Researcher: The target is a replication protein from Pseudomonadota: MRDYAKVSPRFWLGETGRELRKAGAEAQVVAFYLMTSPHANMLGLYYLPVLYLAHETGLGLEGASKGLKRAVEAGFCSYDHDAEMVWVHEMAAWQVGETLKPGDNRCAGVRNEYASLPENAFLSAFYDRYKTDFHLDVEAE

The starting binder is a nanobody: QVQLQESGGGLVQPGGSLRLSCAASGTTVSINAMGWYRQAPGKERELVASIEATGLKFYAESVEGRFTISRDNVKNTLYLQMNSLKPEDTAMYYCRDKVTKSWGQGTQVTVSS

Predicted starting complex, target first:
Amino acid sequence: MRDYAKVSPRFWLGETGRELRKAGAEAQVVAFYLMTSPHANMLGLYYLPVLYLAHETGLGLEGASKGLKRAVEAGFCSYDHDAEMVWVHEMAAWQVGETLKPGDNRCAGVRNEYASLPENAFLSAFYDRYKTDFHLDVEAE
Amino acid sequence: QVQLQESGGGLVQPGGSLRLSCAASGTTVSINAMGWYRQAPGKERELVASIEATGLKFYAESVEGRFTISRDNVKNTLYLQMNSLKPEDTAMYYCRDKVTKSWGQGTQVTVSS
């Protein structure tokens, strides 16, 4: 579990922040929770049953489900109901960095974390989004 | 670089139909969350329909039952089938890749009697 999570003040000012404002308070609570969740990893692609979300935000099941749906519609995240996996699309960029040099020690950490993920609908999309930035196509040792 | 090119807009009478297409390159339509948005003059851009990597579809209440989002993974193309068109559907329609935050240039749909 991370000791803390950084949330940029610019989160509120960007296109996604504006869309979340339109989506309502439950969506904003869910989005903030997903960025700071004790279940999150460096990639932002992690196991999170809706029941955990409901309990830990205090929204209850109905409020959490509504908030999550609205956050997905706003383009903040995607959710795989069968695998119970959430993907916060930009979180890896926020936590690791926008791009890494090929020799950066963090590249191996990112590749190892990605390789450890359970099966879910977002593995290929994550790879496509971050392959170049994190050098995901380099052979592991 | 992601490129999204919309087509299929035009002028149509109320009750008519149009099919919008969004040809994509630099991104993979079958694995990304994709969406159609629209903007009428003087109004904010709004979500019309989206499709997630899982195949789960979402529709704005104003178009549910009349519009259908779909994709062709071989052609790497996103579609919006619009039936029973109404004057309030008049807008510029935009394709979006919700993962890369990329937008197309838009295609105009005008519904008038």

How does it sit?

Modeller: All structures and binding changes here are computed, not measured. Numbering runs sequentially along each chain. The binder's CDR1 lies against the target's helical S124, A125 and D128, while CDR2 spans K69, V72, E73, S78, D80 and F122. CDR3 reaches the target's W87 and the backbone of V72 and G75. Binder residues E44 and R96 form salt bridges with target K22 and E15.

Researcher: The binder's A53, in CDR2, rests on target F122. What does A53P do?

Modeller: Predicted binding is much stronger, and this variant becomes the current lead. Proline rests on F122 too, so the contacts don't explain the gain. Its ring may hold the loop in a suitable shape.

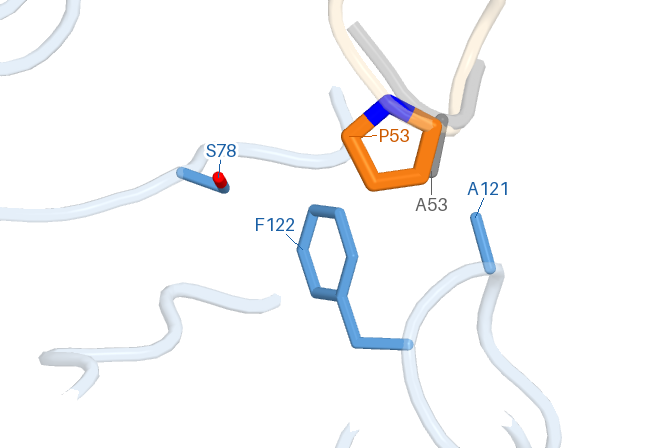
A53P near target S78, A121 and F122, with the old side chain gray, the new one orange and target residues blue. Only one of the repeated predictions is pictured each time, with dashes for its possible hydrogen bonds; the discussion ignores those that don't recur across predictions.

Researcher: Also in CDR2, F58 lies across the target's helical K69, V72 and E73. What about F58V?

Modeller: Computed binding goes down sharply. Valine keeps only E73, although binder K98 now touches target G75. Valine is probably too short to cover the helix as the aromatic ring does.

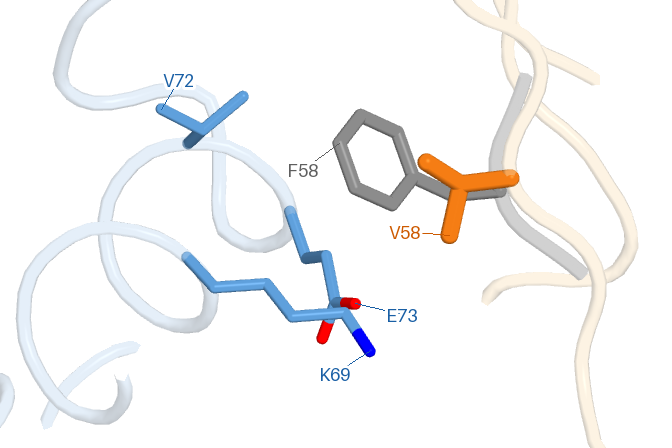
F58V beside target K69, V72 and E73.

Researcher: K98 in CDR3 hydrogen-bonds to the backbone of target V72. How does K98L fare?

Modeller: By the model, it is far less likely to bind, and no reliable pose emerges. Leucine's side chain cannot donate a hydrogen bond, which may be the problem.

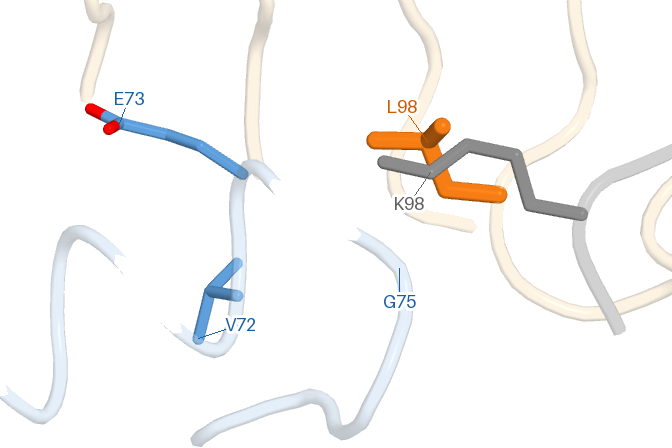
K98L near target V72, E73 and G75.

Researcher: And K98G, replacing that same link to V72?

Modeller: Predicted binding is again much weaker, with the placement uncertain. Neither a greasy side chain nor its absence serves, suggesting that lysine's reach and charged tip matter.

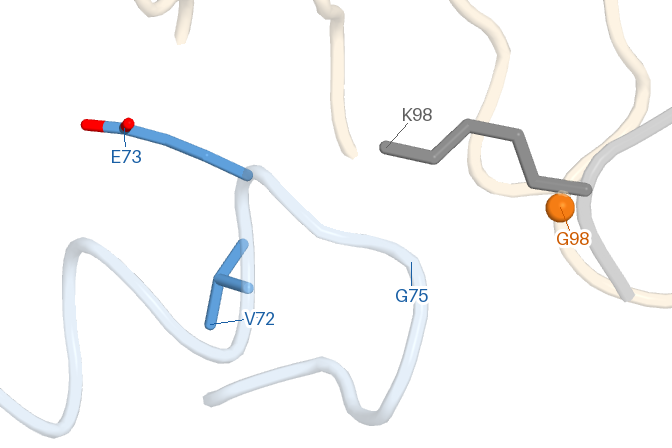
K98G near target V72, E73 and G75.

Researcher: T100 in CDR3 only grazes target R129. What happens with T100R?

Modeller: Computed binding goes up a great deal, and the swap joins A53P in the current lead. Arginine forms a salt bridge with target D128, hydrogen-bonds to its backbone and lies against R129. Its length and positive charge seem to reach an acidic partner that threonine misses.

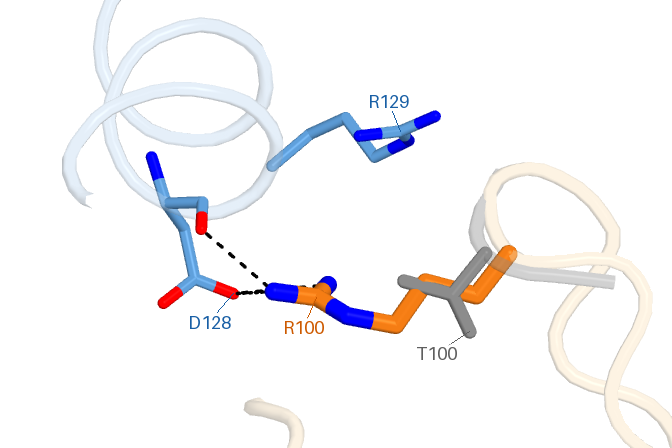
T100R beside target D128 and R129.

Researcher: In CDR2, T54 touches target D80 and F122, and F58 covers K69, V72 and E73. What about T54D with F58V?

Modeller: The pair is far less likely to bind, by the model. Aspartate puts a negative charge near D80, and valine again keeps only E73. Binder P53 and K101 pick up target A125 and E90. Repulsion is plausible, but F58V is already costly alone, so the aspartate's share is unclear.

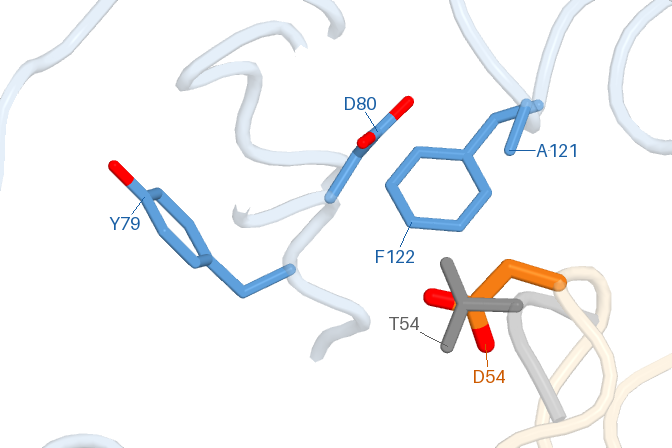
T54D near target Y79, D80, A121 and F122.

Researcher: Suppose F58, on that same helical patch, is changed by F58K?

Modeller: Predicted binding is far weaker, and the model cannot place the binder with confidence. Lysine might pair with target E73, but would also neighbour K69. Together with valine's result, this suggests the patch prefers a broad hydrophobic face.

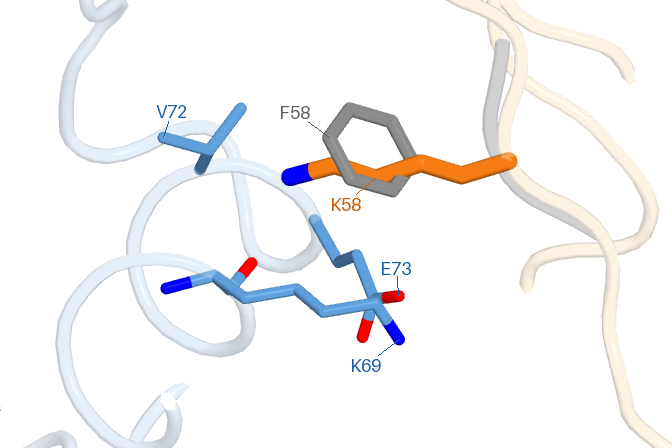
F58K, laid onto the earlier design's pose, near target K69, V72 and E73.

Researcher: The binder's R100 engages target D128 and R129. What does R100A do?

Modeller: Computed binding goes down steeply. Alanine makes no lasting contact, and hydrogen bonds from binder R45 and W103 to target K22 and E15 disappear. As with threonine, a short neutral side chain apparently cannot do arginine's job.

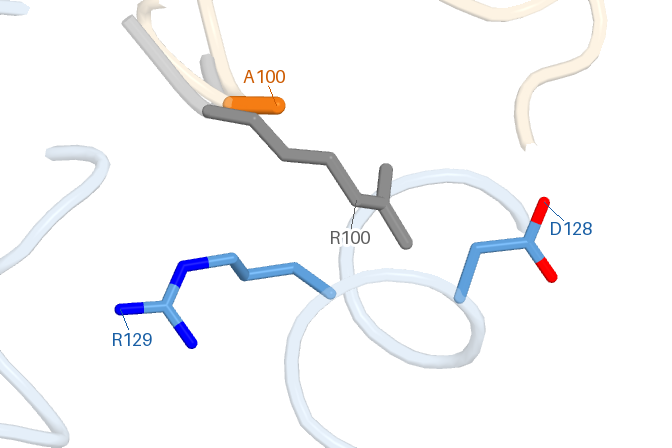
R100A beside target D128 and R129.

Researcher: Back in CDR2, P53 sits against target F122. How about P53T?

Modeller: That makes predicted binding much weaker. Threonine still meets F122, though the binder's neighbouring T54 no longer does. Alanine, proline and threonine all touch this ring, so proline's advantage plausibly lies in shaping the backbone.

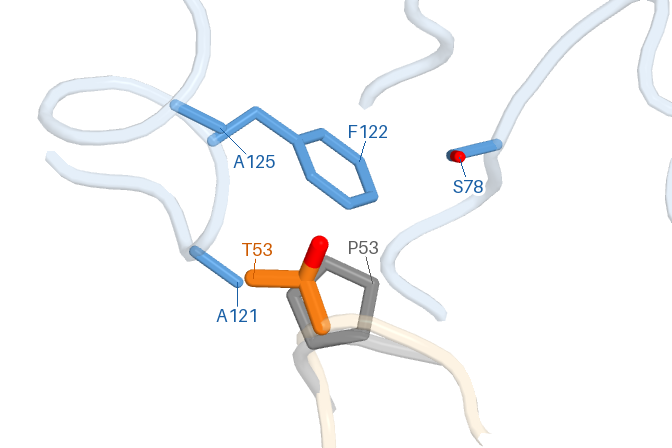
P53T near target S78, A121, F122 and A125.

Researcher: T27 in CDR1 just brushes target D128. What comes of T27N?

Modeller: Computed binding is essentially unchanged, and the current lead stays. Asparagine is equally peripheral. Binder K98 gains a hydrogen bond to the target's E73 backbone, while the R45 and W103 bonds vanish. Losing those two therefore need not be costly.

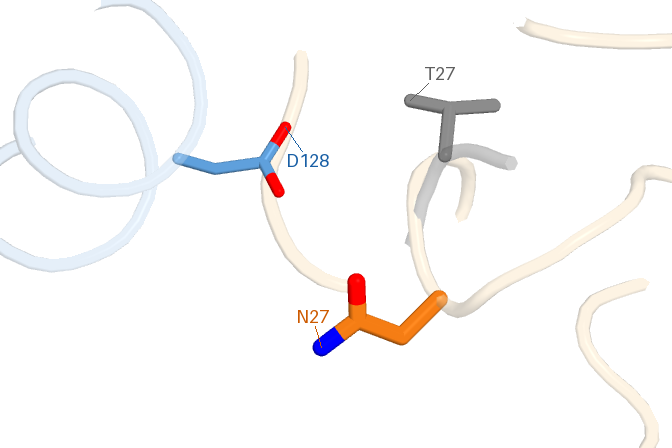
T27N near target D128, with the old binder laid onto the new pose.

Researcher: In CDR1, N32 lightly touches target A125 and D128, and A33 skims S78. What about N32Y with A33P?

Modeller: Predicted binding is stronger, and both swaps enter the current lead. Tyrosine lies along A125, D128 and R129, hydrogen-bonding to D128 and to the backbone of the other two. Proline only skims S78 and H89. Binder K98 gains the E73 backbone bond, and the R45 and W103 bonds are lost. This variant alone cannot tell us which swap helps.

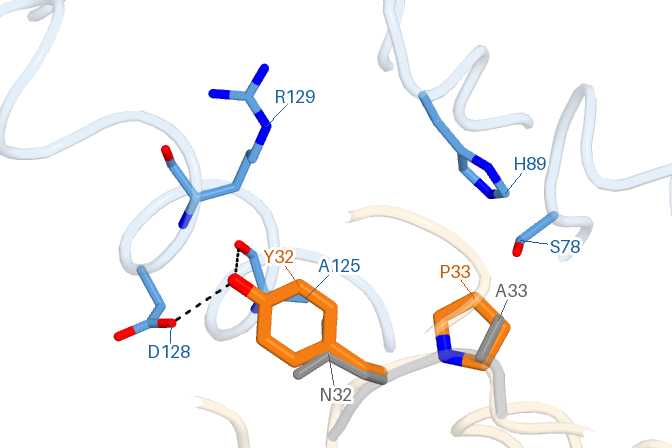
N32Y and A33P near target S78, H89, A125, D128 and R129.

Researcher: With Y32 bonded along that helix, what does Y32N do if P33 stays?

Modeller: Computed binding holds about level, so the current lead keeps Y32. Asparagine hardly reaches A125 and D128, and binder K98 loses its E73 bond, while R100 settles against D128. Tyrosine's contacts thus look dispensable. The earlier gain more likely comes from P33, perhaps through stiffening CDR1.

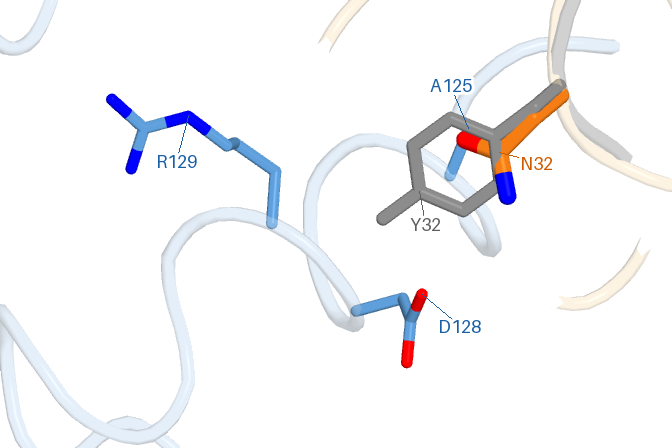
Y32N beside target A125, D128 and R129.

Researcher: The binder's I31 touches target S124 and A125, next to Y32 on A125, D128 and R129. What about I31T with Y32L?

Modeller: By the model, this variant is less likely to bind. Threonine keeps only S124 and leucine only A125. Binder T27 and R100 add contacts with D128, but K98 loses its E73 bond. Thinner hydrophobic cover from position 31 could be responsible, as could leucine beside charged residues. The two effects aren't separated.

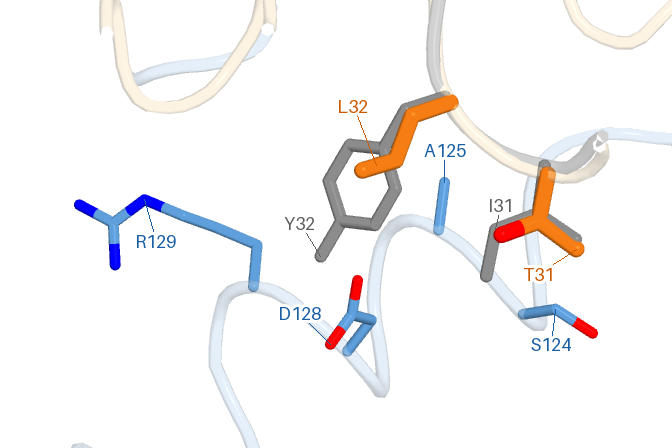
I31T and Y32L near target S124, A125, D128 and R129.

Researcher: In the current lead, T54 contacts the target's strand residue D80. How does T54F fare?

Modeller: Computed binding goes down markedly. Phenylalanine touches D80 and adds A121, but binder E52 loses target V72, and K98 loses its E73 bond. The bulky ring may nudge the binder out of position.

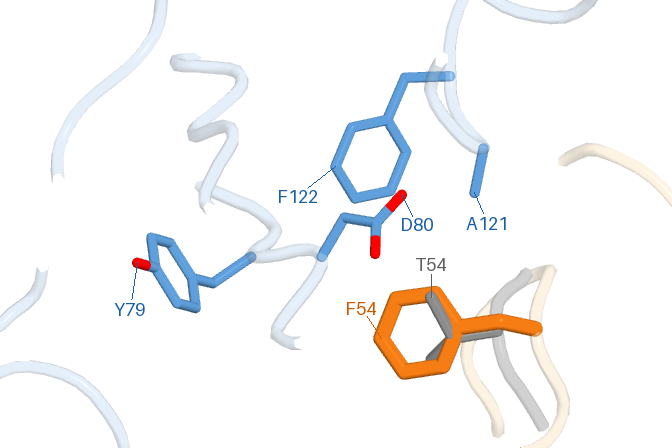
T54F near target Y79, D80, A121 and F122.

Researcher: And Y32E, where the binder's tyrosine meets target A125, D128 and R129?

Modeller: Predicted binding is weaker. Glutamate touches A125 but brings a negative charge close to D128, and binder K98's bond to E73 goes. Neutral asparagine is tolerated despite losing that bond too, so repulsion is the likelier cause.

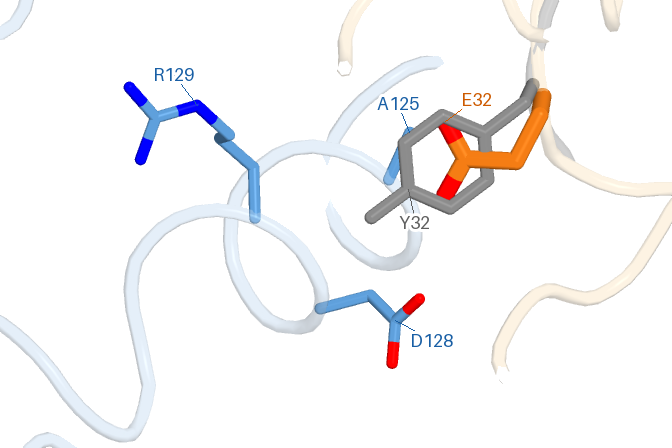
Y32E beside target A125, D128 and R129.

Researcher: P33 in CDR1 skims target S78 and H89, while V99 in CDR3 nestles against W87, H89 and R129. What about P33N with V99S?

Modeller: The model finds it much less likely to bind and offers no dependable pose. Asparagine may loosen CDR1, and serine offers little hydrophobic surface to W87. Either or both could account for the drop.

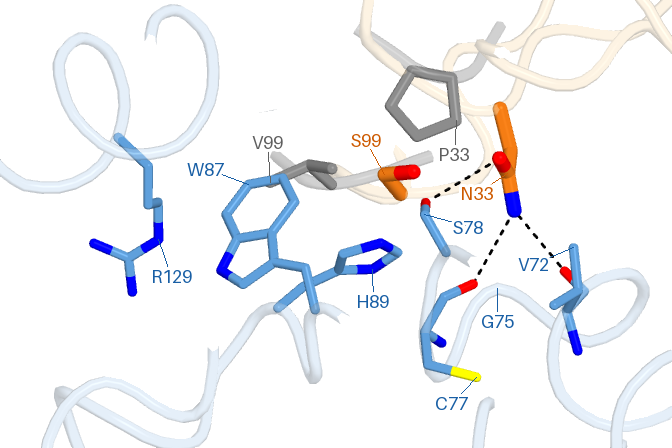
P33N and V99S near target V72, G75, C77, S78, W87, H89 and R129.

Researcher: Which design is best overall?

Modeller: The one carrying N32Y, A33P, A53P and T100R. Its predicted binding is far stronger than the starting design's, and its interface is modelled with confidence.

Its sequence is: QVQLQESGGGLVQPGGSLRLSCAASGTTVSIYPMGWYRQAPGKERELVASIEPTGLKFYAESVEGRFTISRDNVKNTLYLQMNSLKPEDTAMYYCRDKVRKSWGQGTQVTVSS

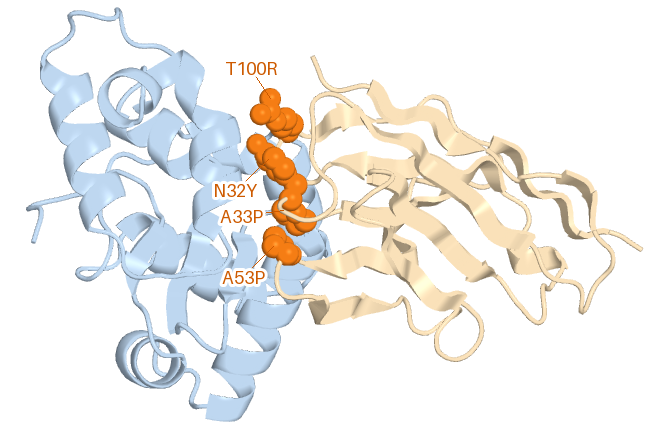
The final complex, with the target pale blue, the binder pale orange and side chains that differ from the start as orange spheres.

Researcher: So what does this target want from a binder?

Modeller: The predictions favor an aromatic face at binder position 58 over target K69, V72 and E73, and lysine at 98 reaching that helix's backbone. They also favor arginine at 100 to pair with target D128, and proline at 53 against F122.

Proline at 33 probably helps, and position 32 accepts tyrosine or asparagine. Hydrophobic I31 and V99 look worth keeping, although each is changed only within a pair. The salt bridges from binder E44 and R96 persist but go untested.

The predictions argue against bulk at 54, against shortening 58, 98 or 100, and against negative charge near target D128 and possibly D80. Added contacts alone do not guarantee stronger predicted binding.